# A nanobody against flagellar protein FliT

Target, FliT from Halomonadaceae: MTQEQVLDAYESLRERSNRMLEWARLEDWDSLVNEESRYVIEVERLSKLDPGLSLDVTQQERKAELLEQILEQDMEIRQRLVERRDALSELIGVSQRKRDLNRAYRPLGKVSHLPKGRT

Starting nanobody, numbered sequentially along its chain: EVQLLESGGGEVQPGGSLRLSCAASGFTVSSAIMSWYRQAPGKQREWVSHIFRSGNTFYAESVKGRFTISRDNAKNTLYLQMSSLRAEDTAVYYCARIDVQILPIEPVWGQGTLVTVKP

Predicted starting complex, target first:
Amino acid sequence: MTQEQVLDAYESLRERSNRMLEWARLEDWDSLVNEESRYVIEVERLSKLDPGLSLDVTQQERKAELLEQILEQDMEIRQRLVERRDALSELIGVSQRKRDLNRAYRPLGKVSHLPKGRT
Amino acid sequence: EVQLLESGGGEVQPGGSLRLSCAASGFTVSSAIMSWYRQAPGKQREWVSHIFRSGNTFYAESVKGRFTISRDNAKNTLYLQMSSLRAEDTAVYYCARIDVQILPIEPVWGQGTLVTVKP
């Protein structure tokens, strides 16, 4: 794996995360869910490839920028999913909101683990 | 070289307020993702809040609406304004600088400041 291939993979992940965010903003939950599994697969693939590569200063800065964008997009997606769960619980009268809100995890590595918005 | 020093912890009654401060050196707080975490006795450290370079903020569901993260770029200081404090908020609170270059994410931690909410 080359350094360029790894950076291209981070760019692809950012683009996927951006599509997921746009669908969350449009409340197109089916499209979001269909993309989620590919996103998780790509994150896992990158976590195995990244530690074995030496990046120069410019490449490291680009990677850090892409990861920050991905993380920020994931936080907004998570927020909108919680809002959807609250609205759905109110509509159908079940206490699903309480159970979902008690599970606060994100793919932020060891310091924060937030689930995707499926129960 | 990077250092984070928390202050402002103490004892407070339920419903009370505290403001935590985190003085940073070796980097500029506006150039990084800054976060608060907390660790209650016998529990794992848990995420409380992020502020991104963009200024966007995110909160754990358990503190949303009660805690506000902010930064003062001129003083190079991160803040956590805590209100409506509850017994379950008792913990050591840690300031963190989030390094997003490698998954899983590796924070730089401060030393912590103790907050005790007495029943």
């Amino acid at each position: 794996m080359t350094q360029e291939q790894v950076l291209d993979a981070y760019e692809s992940l950012r683009e996927r995360s951006n599509r997921m965010l746009e669908w969350a903003r449009l409340e197109d939950w089916d499209s979001l869910v269909n993309e989620e599994s590919r996103y998780v697969i790509e994150v896992e693939r990158l976590s195995k490839l990244d530690p074995g590569l030496s990046l120069d200063v410019t490449q490291q800065e680009r990677k850090a920028e892409l990861l920050e964008q991905i993380l920020e997009q994931d936080m907004e997606i998570r927020q909108r999913l919680v809002e959807r769960r609250d609205a759905l619980s109110e509509l159908i009268g079940v206490s699903q909101r309480k159970r979902d809100l008690n599970r606060a995890y994100r793919p932020l590595g060891k310091v924060s683990h937030l689930p995707k918005g499926r129960t | 070289e990077v250092q984070l020093l928390e202050s402002g912890g103490g004892e407070v009654q339920p419903g009370g307020s505290l403001r935590l401060s985190c003085a940073a050196s070796g980097f500029t707080v506006s150039s990084a993702i800054m976060s608060w975490y907390r660790q209650a006795p016998g529990k794992q450290r848990e995420w409380v809040s992020h502020i991104f370079r963009s200024g966007n903020t995110f909160y754990a569901e358990s503190v949303k609406g009660r805690f506000t993260i902010s930064r003062d770029n001129a003083k190079n200081t991160l803040y956590l304004q805590m209100s409506s404090l509850r017994a379950e908020d008792t913990a050591v609170y840690y300031c963190a600088r989030i390094d997003v270059q490698i998954l899983p994410i590796e924070p730089v931690w401060g030393q912590g400041t103790l907050v005790t909410v007495k029943p």

Every structure and binding effect described here is predicted by computer rather than measured.

## CDR2 and the tip of CDR3

Binder N56 hydrogen-bonds to target E72, and binder F58 rests on target E72, M75 and E76. Does N56→D with F58→L give better predicted affinity than the parent sequence, the best design so far?

Result: No, far poorer. No reliable binding pose emerges. Aspartate may repel target E72, and leucine may cover too little of the helix.

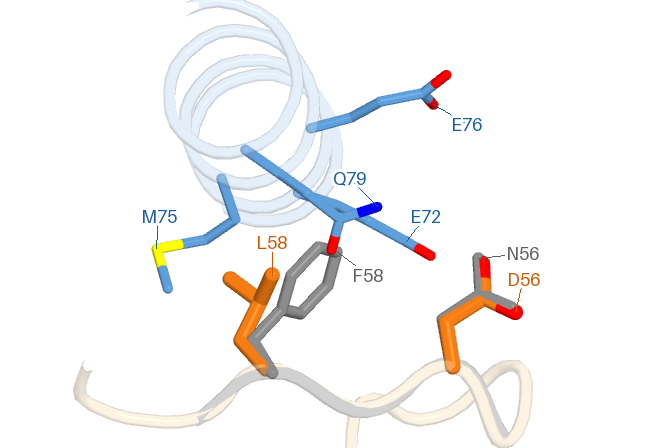
N56→D and F58→L on the parent's pose, with old side chains gray, new ones orange and target E72, M75, E76 and Q79 blue. These views use one predicted model apiece and draw its polar contacts as dashes; some don't hold up in repeat predictions, and the text doesn't count them.

Binder I102 has no stable contact, and binder L103 only grazes target S47. Would a candidate with I102→L and L103→G lose grip?

Result: No, its predicted grip tightens, and it becomes the parent sequence. In a shifted pose, binder L102 nestles against target Y10, L46, S47 and L67, and binder G103 forms a backbone-to-backbone hydrogen bond with target K110. Binder V100 trades target A64 for L71. Glycine's flexibility may let the neighboring leucine reach this largely hydrophobic patch.

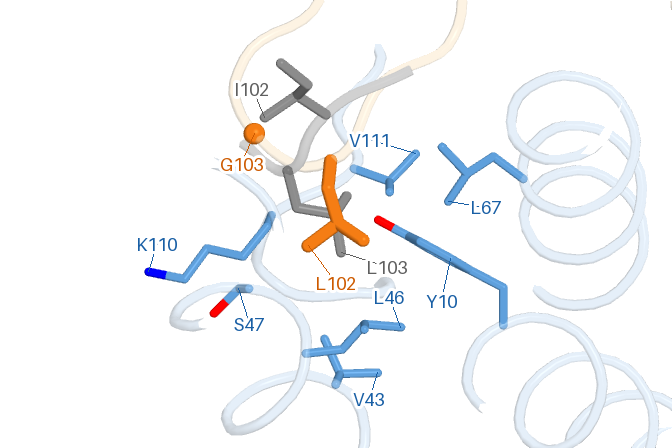
I102→L and L103→G with target Y10, L46, S47, L67 and K110.

Binder F52 lies against target E68, L71, E72 and M75. Does the F52→Y candidate lose or gain affinity?

Result: It loses a great deal of predicted affinity and cannot be placed with confidence. The site may have no room for the added hydroxyl.

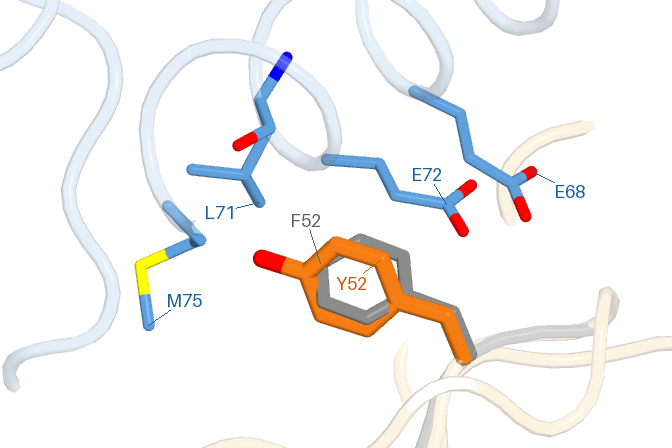
F52→Y on the parent's pose, with target E68, L71, E72 and M75.

Binder I105 touches target H113. What does I105→L do to affinity?

Result: It leaves predicted affinity about unchanged, so the parent sequence stays. Leucine contacts target S112 and H113 and makes a backbone hydrogen bond with target L114, without evident benefit.

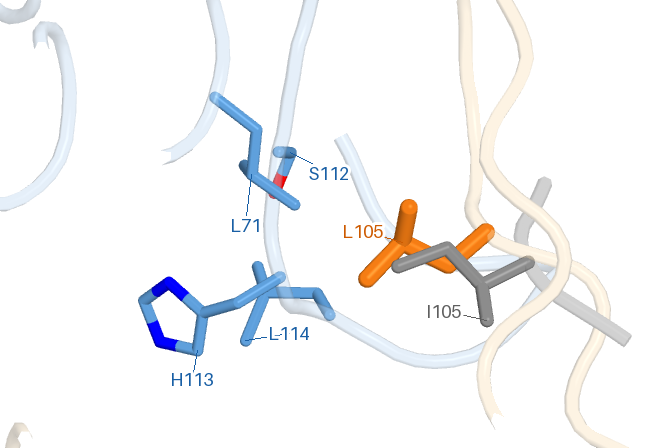
I105→L with target L71, S112, H113 and L114.

Binder R53 leans on target E68 and forms a salt bridge with it. How does predicted affinity respond to R53→Y?

Result: It falls sharply, leaving no dependable pose. Losing the charge pair is the likely cause.

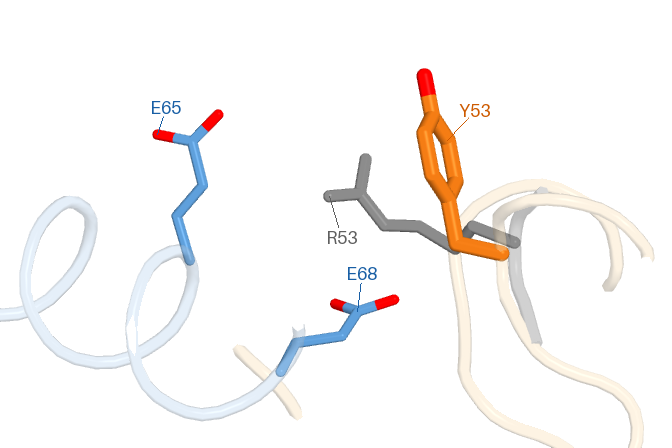
R53→Y on the parent's pose, with target E65 and E68.

## The target helix from L67 to Q79

Binder I33 contacts target E68, and binder V100 contacts target L67 and L71. Which binds more tightly, the parent sequence or a candidate with I33→P and V100→A?

Result: The parent sequence is predicted to. The pose shifts, with proline only brushing target E68 and alanine skimming target L67, E68 and L71. Both replacements probably offer too little reach.

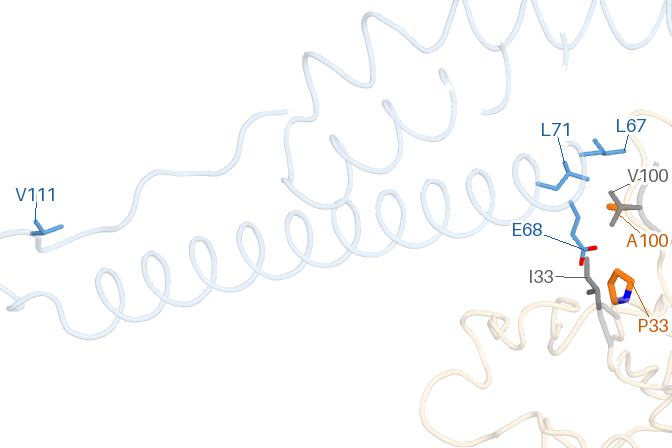
I33→P and V100→A with target L67, E68 and L71.

Binder N56 hydrogen-bonds to target E72, while binder T57 just reaches target Q79. Does N56→Q with T57→E improve affinity?

Result: No, predicted affinity is poorer. The binder sits differently, and neither new residue holds a contact. Glutamine may be too long for the hydrogen bond, and glutamate may be unwelcome beside an acidic helix.

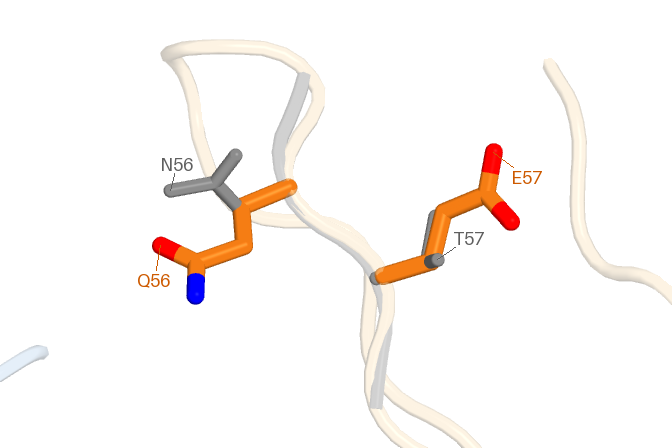
N56→Q and T57→E, with the parent laid onto the candidate's pose.

Binder S54 hydrogen-bonds to target E72, and binder F58 covers target M75 and E76. Would S54→I with F58→Y loosen the grip?

Result: Yes, the modelled grip loosens. In a different pose, tyrosine meets target E72 and M75, while isoleucine finds no lasting partner. Removing serine's hydroxyl may contribute, though the two effects cannot be separated.

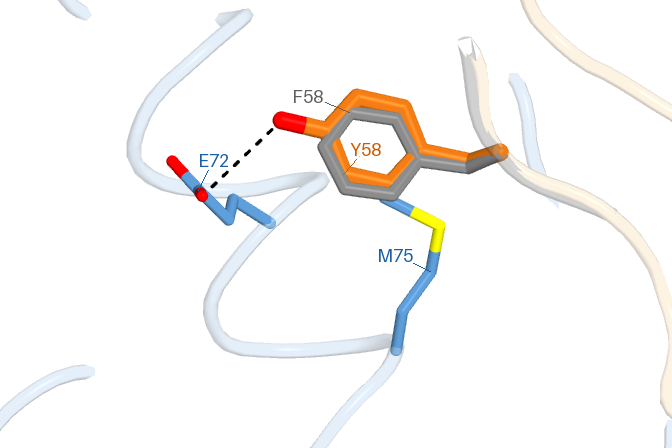
F58→Y with target E72 and M75, the parent laid onto the candidate's pose.

Binder V100 sits against target L67 and L71. Does V100→I lose or gain affinity?

Result: It loses predicted affinity. Isoleucine contacts target L67 and E68 in a shifted pose. Binder Q101 picks up target A64, but binder L102 leaves target Y10, L46 and S47. The extra bulk seems to lever the loop off that patch.

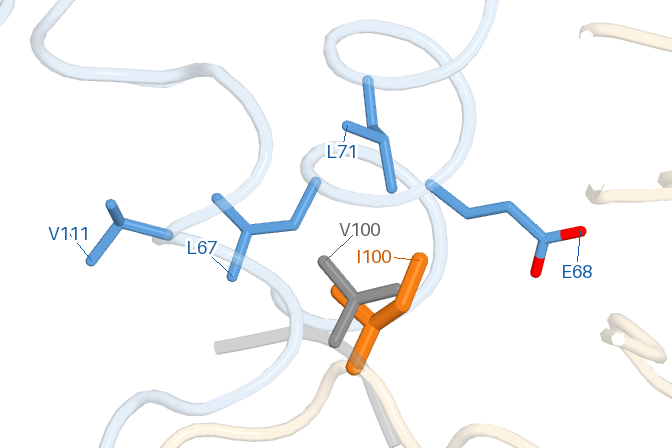
V100→I with target L67, E68 and L71.

Binder R53 pairs with target E68, and binder I105 touches target H113. What do R53→D and I105→V do to affinity?

Result: They lower predicted affinity greatly, and no convincing pose remains. Aspartate probably turns attraction to target E68 into repulsion. Valine's share is unknown.

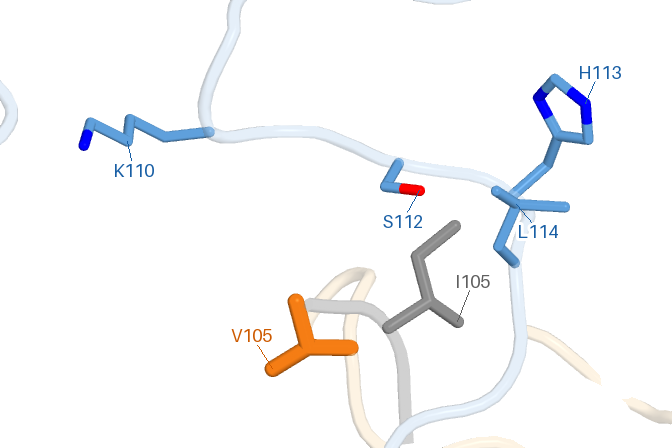
I105→V on the parent's pose, with target K110, S112, H113 and L114.

## The CDR2 aromatics and the target's tail

Binder F58 rests on target M75 and E76, and binder G103 hydrogen-bonds to the backbone of target K110. How does predicted affinity respond to F58→N with G103→L?

Result: It falls steeply, and the pose is uncertain. Asparagine lacks the ring's broad nonpolar surface, and leucine may restrict a loop shape that glycine allows.

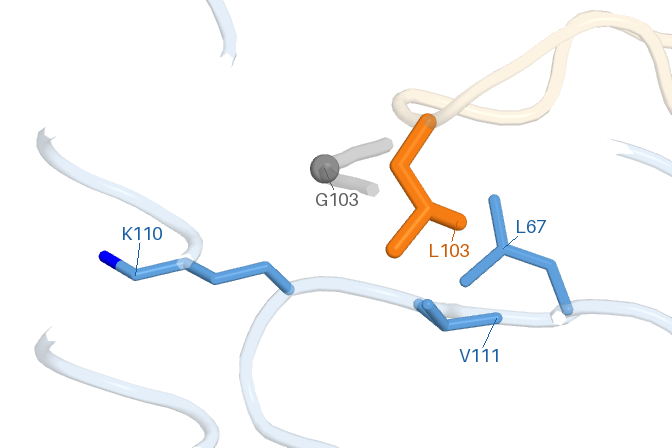
G103→L on the parent's pose, with target L67, K110 and V111.

Binder F58 contacts target M75 and E76, while binder P104 lies against target K116. Which binds more tightly, the parent sequence or a candidate with F58→V and P104→E?

Result: The prediction favors the parent sequence. Valine keeps only target M75, and glutamate makes no consistent contact. As the pose shifts, binder L102 gains target V43, but binder F52 loses target M75 and binder S54 loses its bond to target E72. A smaller residue at 58 may unsettle CDR2.

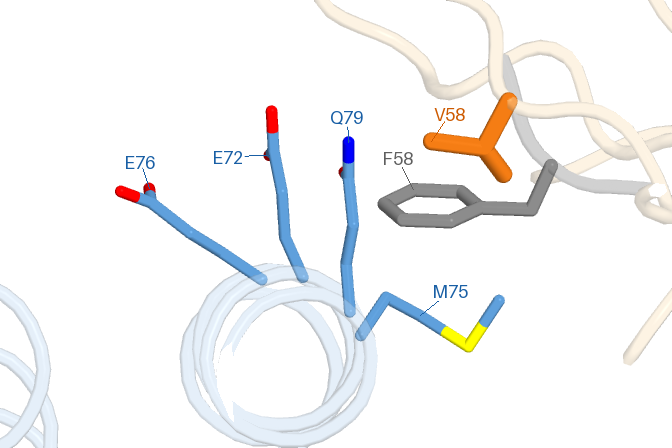
F58→V with target E72, M75, E76 and Q79.

Binder F52 spans target E68, L71, E72 and M75, whereas binder P107 only grazes target P115. Does F52→N with P107→L give better affinity?

Result: No, predicted affinity is far poorer, with no trustworthy pose. Loss of the central ring is the likelier cause, although neither change is tested alone.

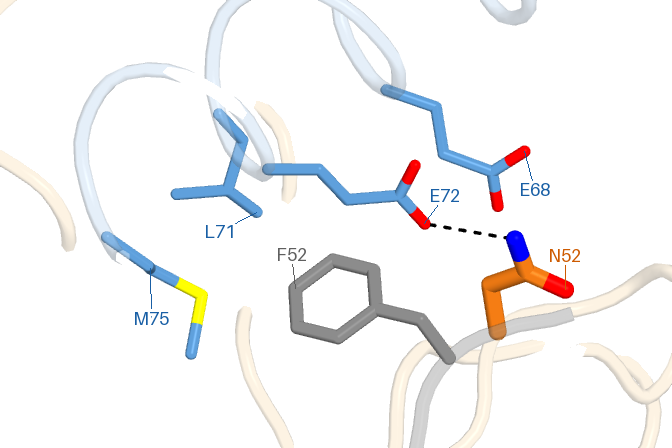
F52→N with target E68, L71, E72 and M75.

Binder R53 forms a salt bridge with target E68, and binder F58 covers target M75 and E76. Would a candidate with R53→N and F58→Y lose grip?

Result: Yes, its computed grip loosens greatly, and no clear pose emerges. Every replacement tried at binder 53 removes the positive charge, which suggests a shared cause, though tyrosine may also contribute.

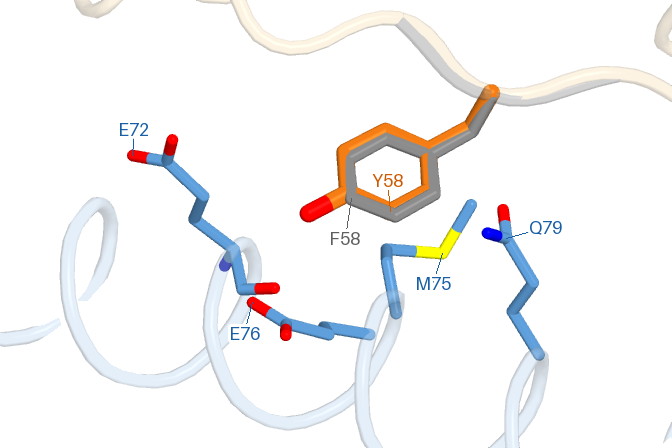
F58→Y on the parent's pose, with target E72, M75, E76 and Q79.

Binder P104 lies against target K116. Does P104→S lose or gain affinity?

Result: It gains predicted affinity, and this candidate becomes the parent sequence. Serine hydrogen-bonds to target K116, so a small polar group may suit this spot better than proline's rigid ring.

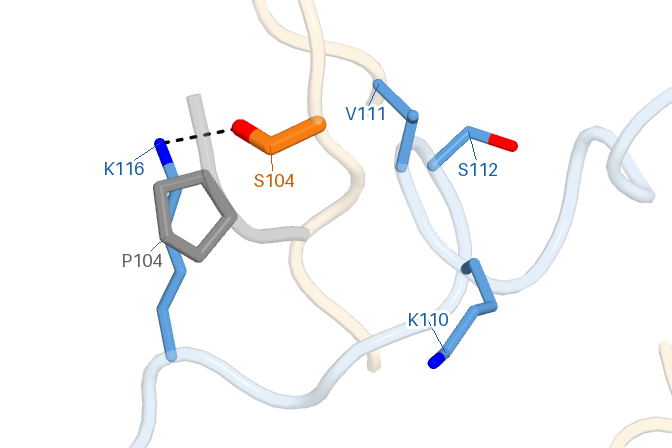
P104→S with target K110, V111, S112 and K116.

## Around target E68 and L71

Binder F52 now contacts target L71, E72 and M75. What does F52→I do to affinity?

Result: It lowers predicted affinity severely, and the binder cannot be reliably placed. Hydrophobicity alone seems insufficient, and the site probably needs phenylalanine's flat, unsubstituted ring.

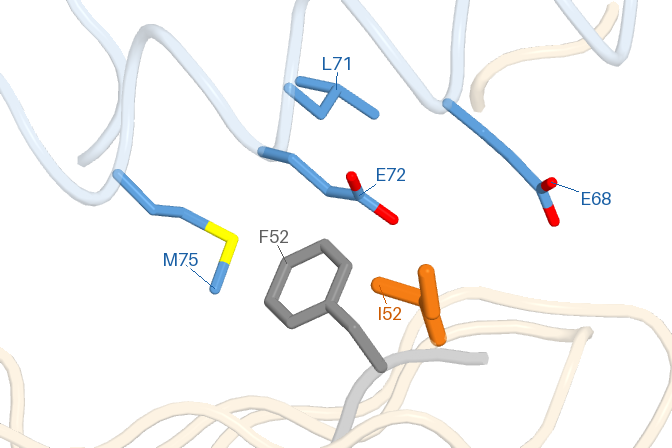
F52→I with target E68, L71, E72 and M75.

Binder I33 touches target E68, and binder D99 has no stable partner on the target. How does predicted affinity respond to I33→V with D99→I?

Result: It rises, and both changes enter the parent sequence. The pose shifts, but valine still touches target E68 and isoleucine holds no contact, so the contacts do not explain the gain. Removing a negative charge might help against an acidic helix.

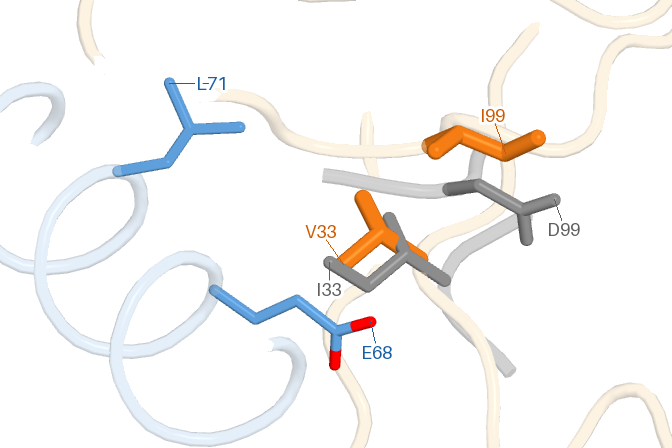
I33→V and D99→I with target E68 and L71.

Binder V33 rests against target E68. Which binds more tightly, the V33→N candidate or the parent sequence?

Result: The parent sequence, by prediction. Asparagine keeps that contact and adds a hydrogen bond to target E68, but the pose shifts. Binder W47 and H50 gain target L108, while binder H50 loses target M75. The new bond may not repay the cost of burying a polar group and disturbing the packing.

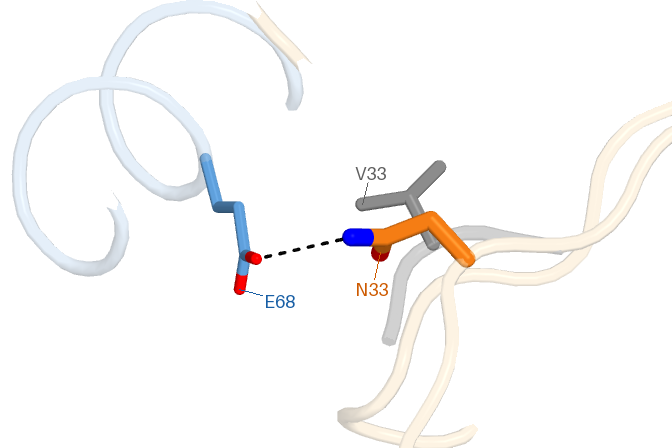
V33→N with target E68.

## The whole interface

The best design carries I33→V, D99→I, I102→L, L103→G and P104→S. It is predicted to bind far better than the starting nanobody, with a confidently modelled interface.

Its sequence: EVQLLESGGGEVQPGGSLRLSCAASGFTVSSAVMSWYRQAPGKQREWVSHIFRSGNTFYAESVKGRFTISRDNAKNTLYLQMSSLRAEDTAVYYCARIIVQLGSIEPVWGQGTLVTVKP

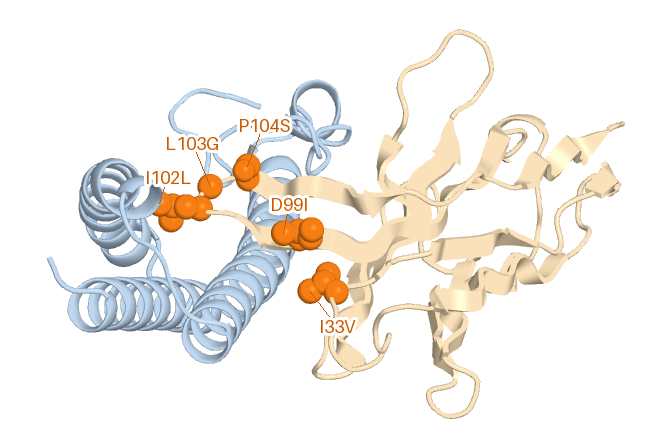
The final complex, with the target pale blue, the binder pale orange and side chains that differ from the start as orange spheres.

The predictions favor a binder that covers target L71 and M75 while giving the neighboring glutamates polar partners. Binder F52 is central, and binder W47, H50 and F58 join it around target M75. Binder R53 supplies a positive charge for target E68, and binder S54 and N56 hydrogen-bond to target E72. Binder 33 appears to suit a compact nonpolar side chain.

In CDR3, they favor valine at 100 against target L67, E68 and L71, leucine at 102 against target V43, L46 and S47, then glycine and serine. The hydrogen bonds from those last two residues to the target's tail are not among the final contacts, and binder I105 now rests on target L71, so the tail looks like a less dependable anchor.

The predictions argue against replacing binder F52 or R53, enlarging binder V100, or putting asparagine at 33. On the weaker evidence of paired changes, they also discourage replacing binder F58, shrinking binder V100, removing the hydrogen bonds to target E72, or adding acidic residues to CDR2.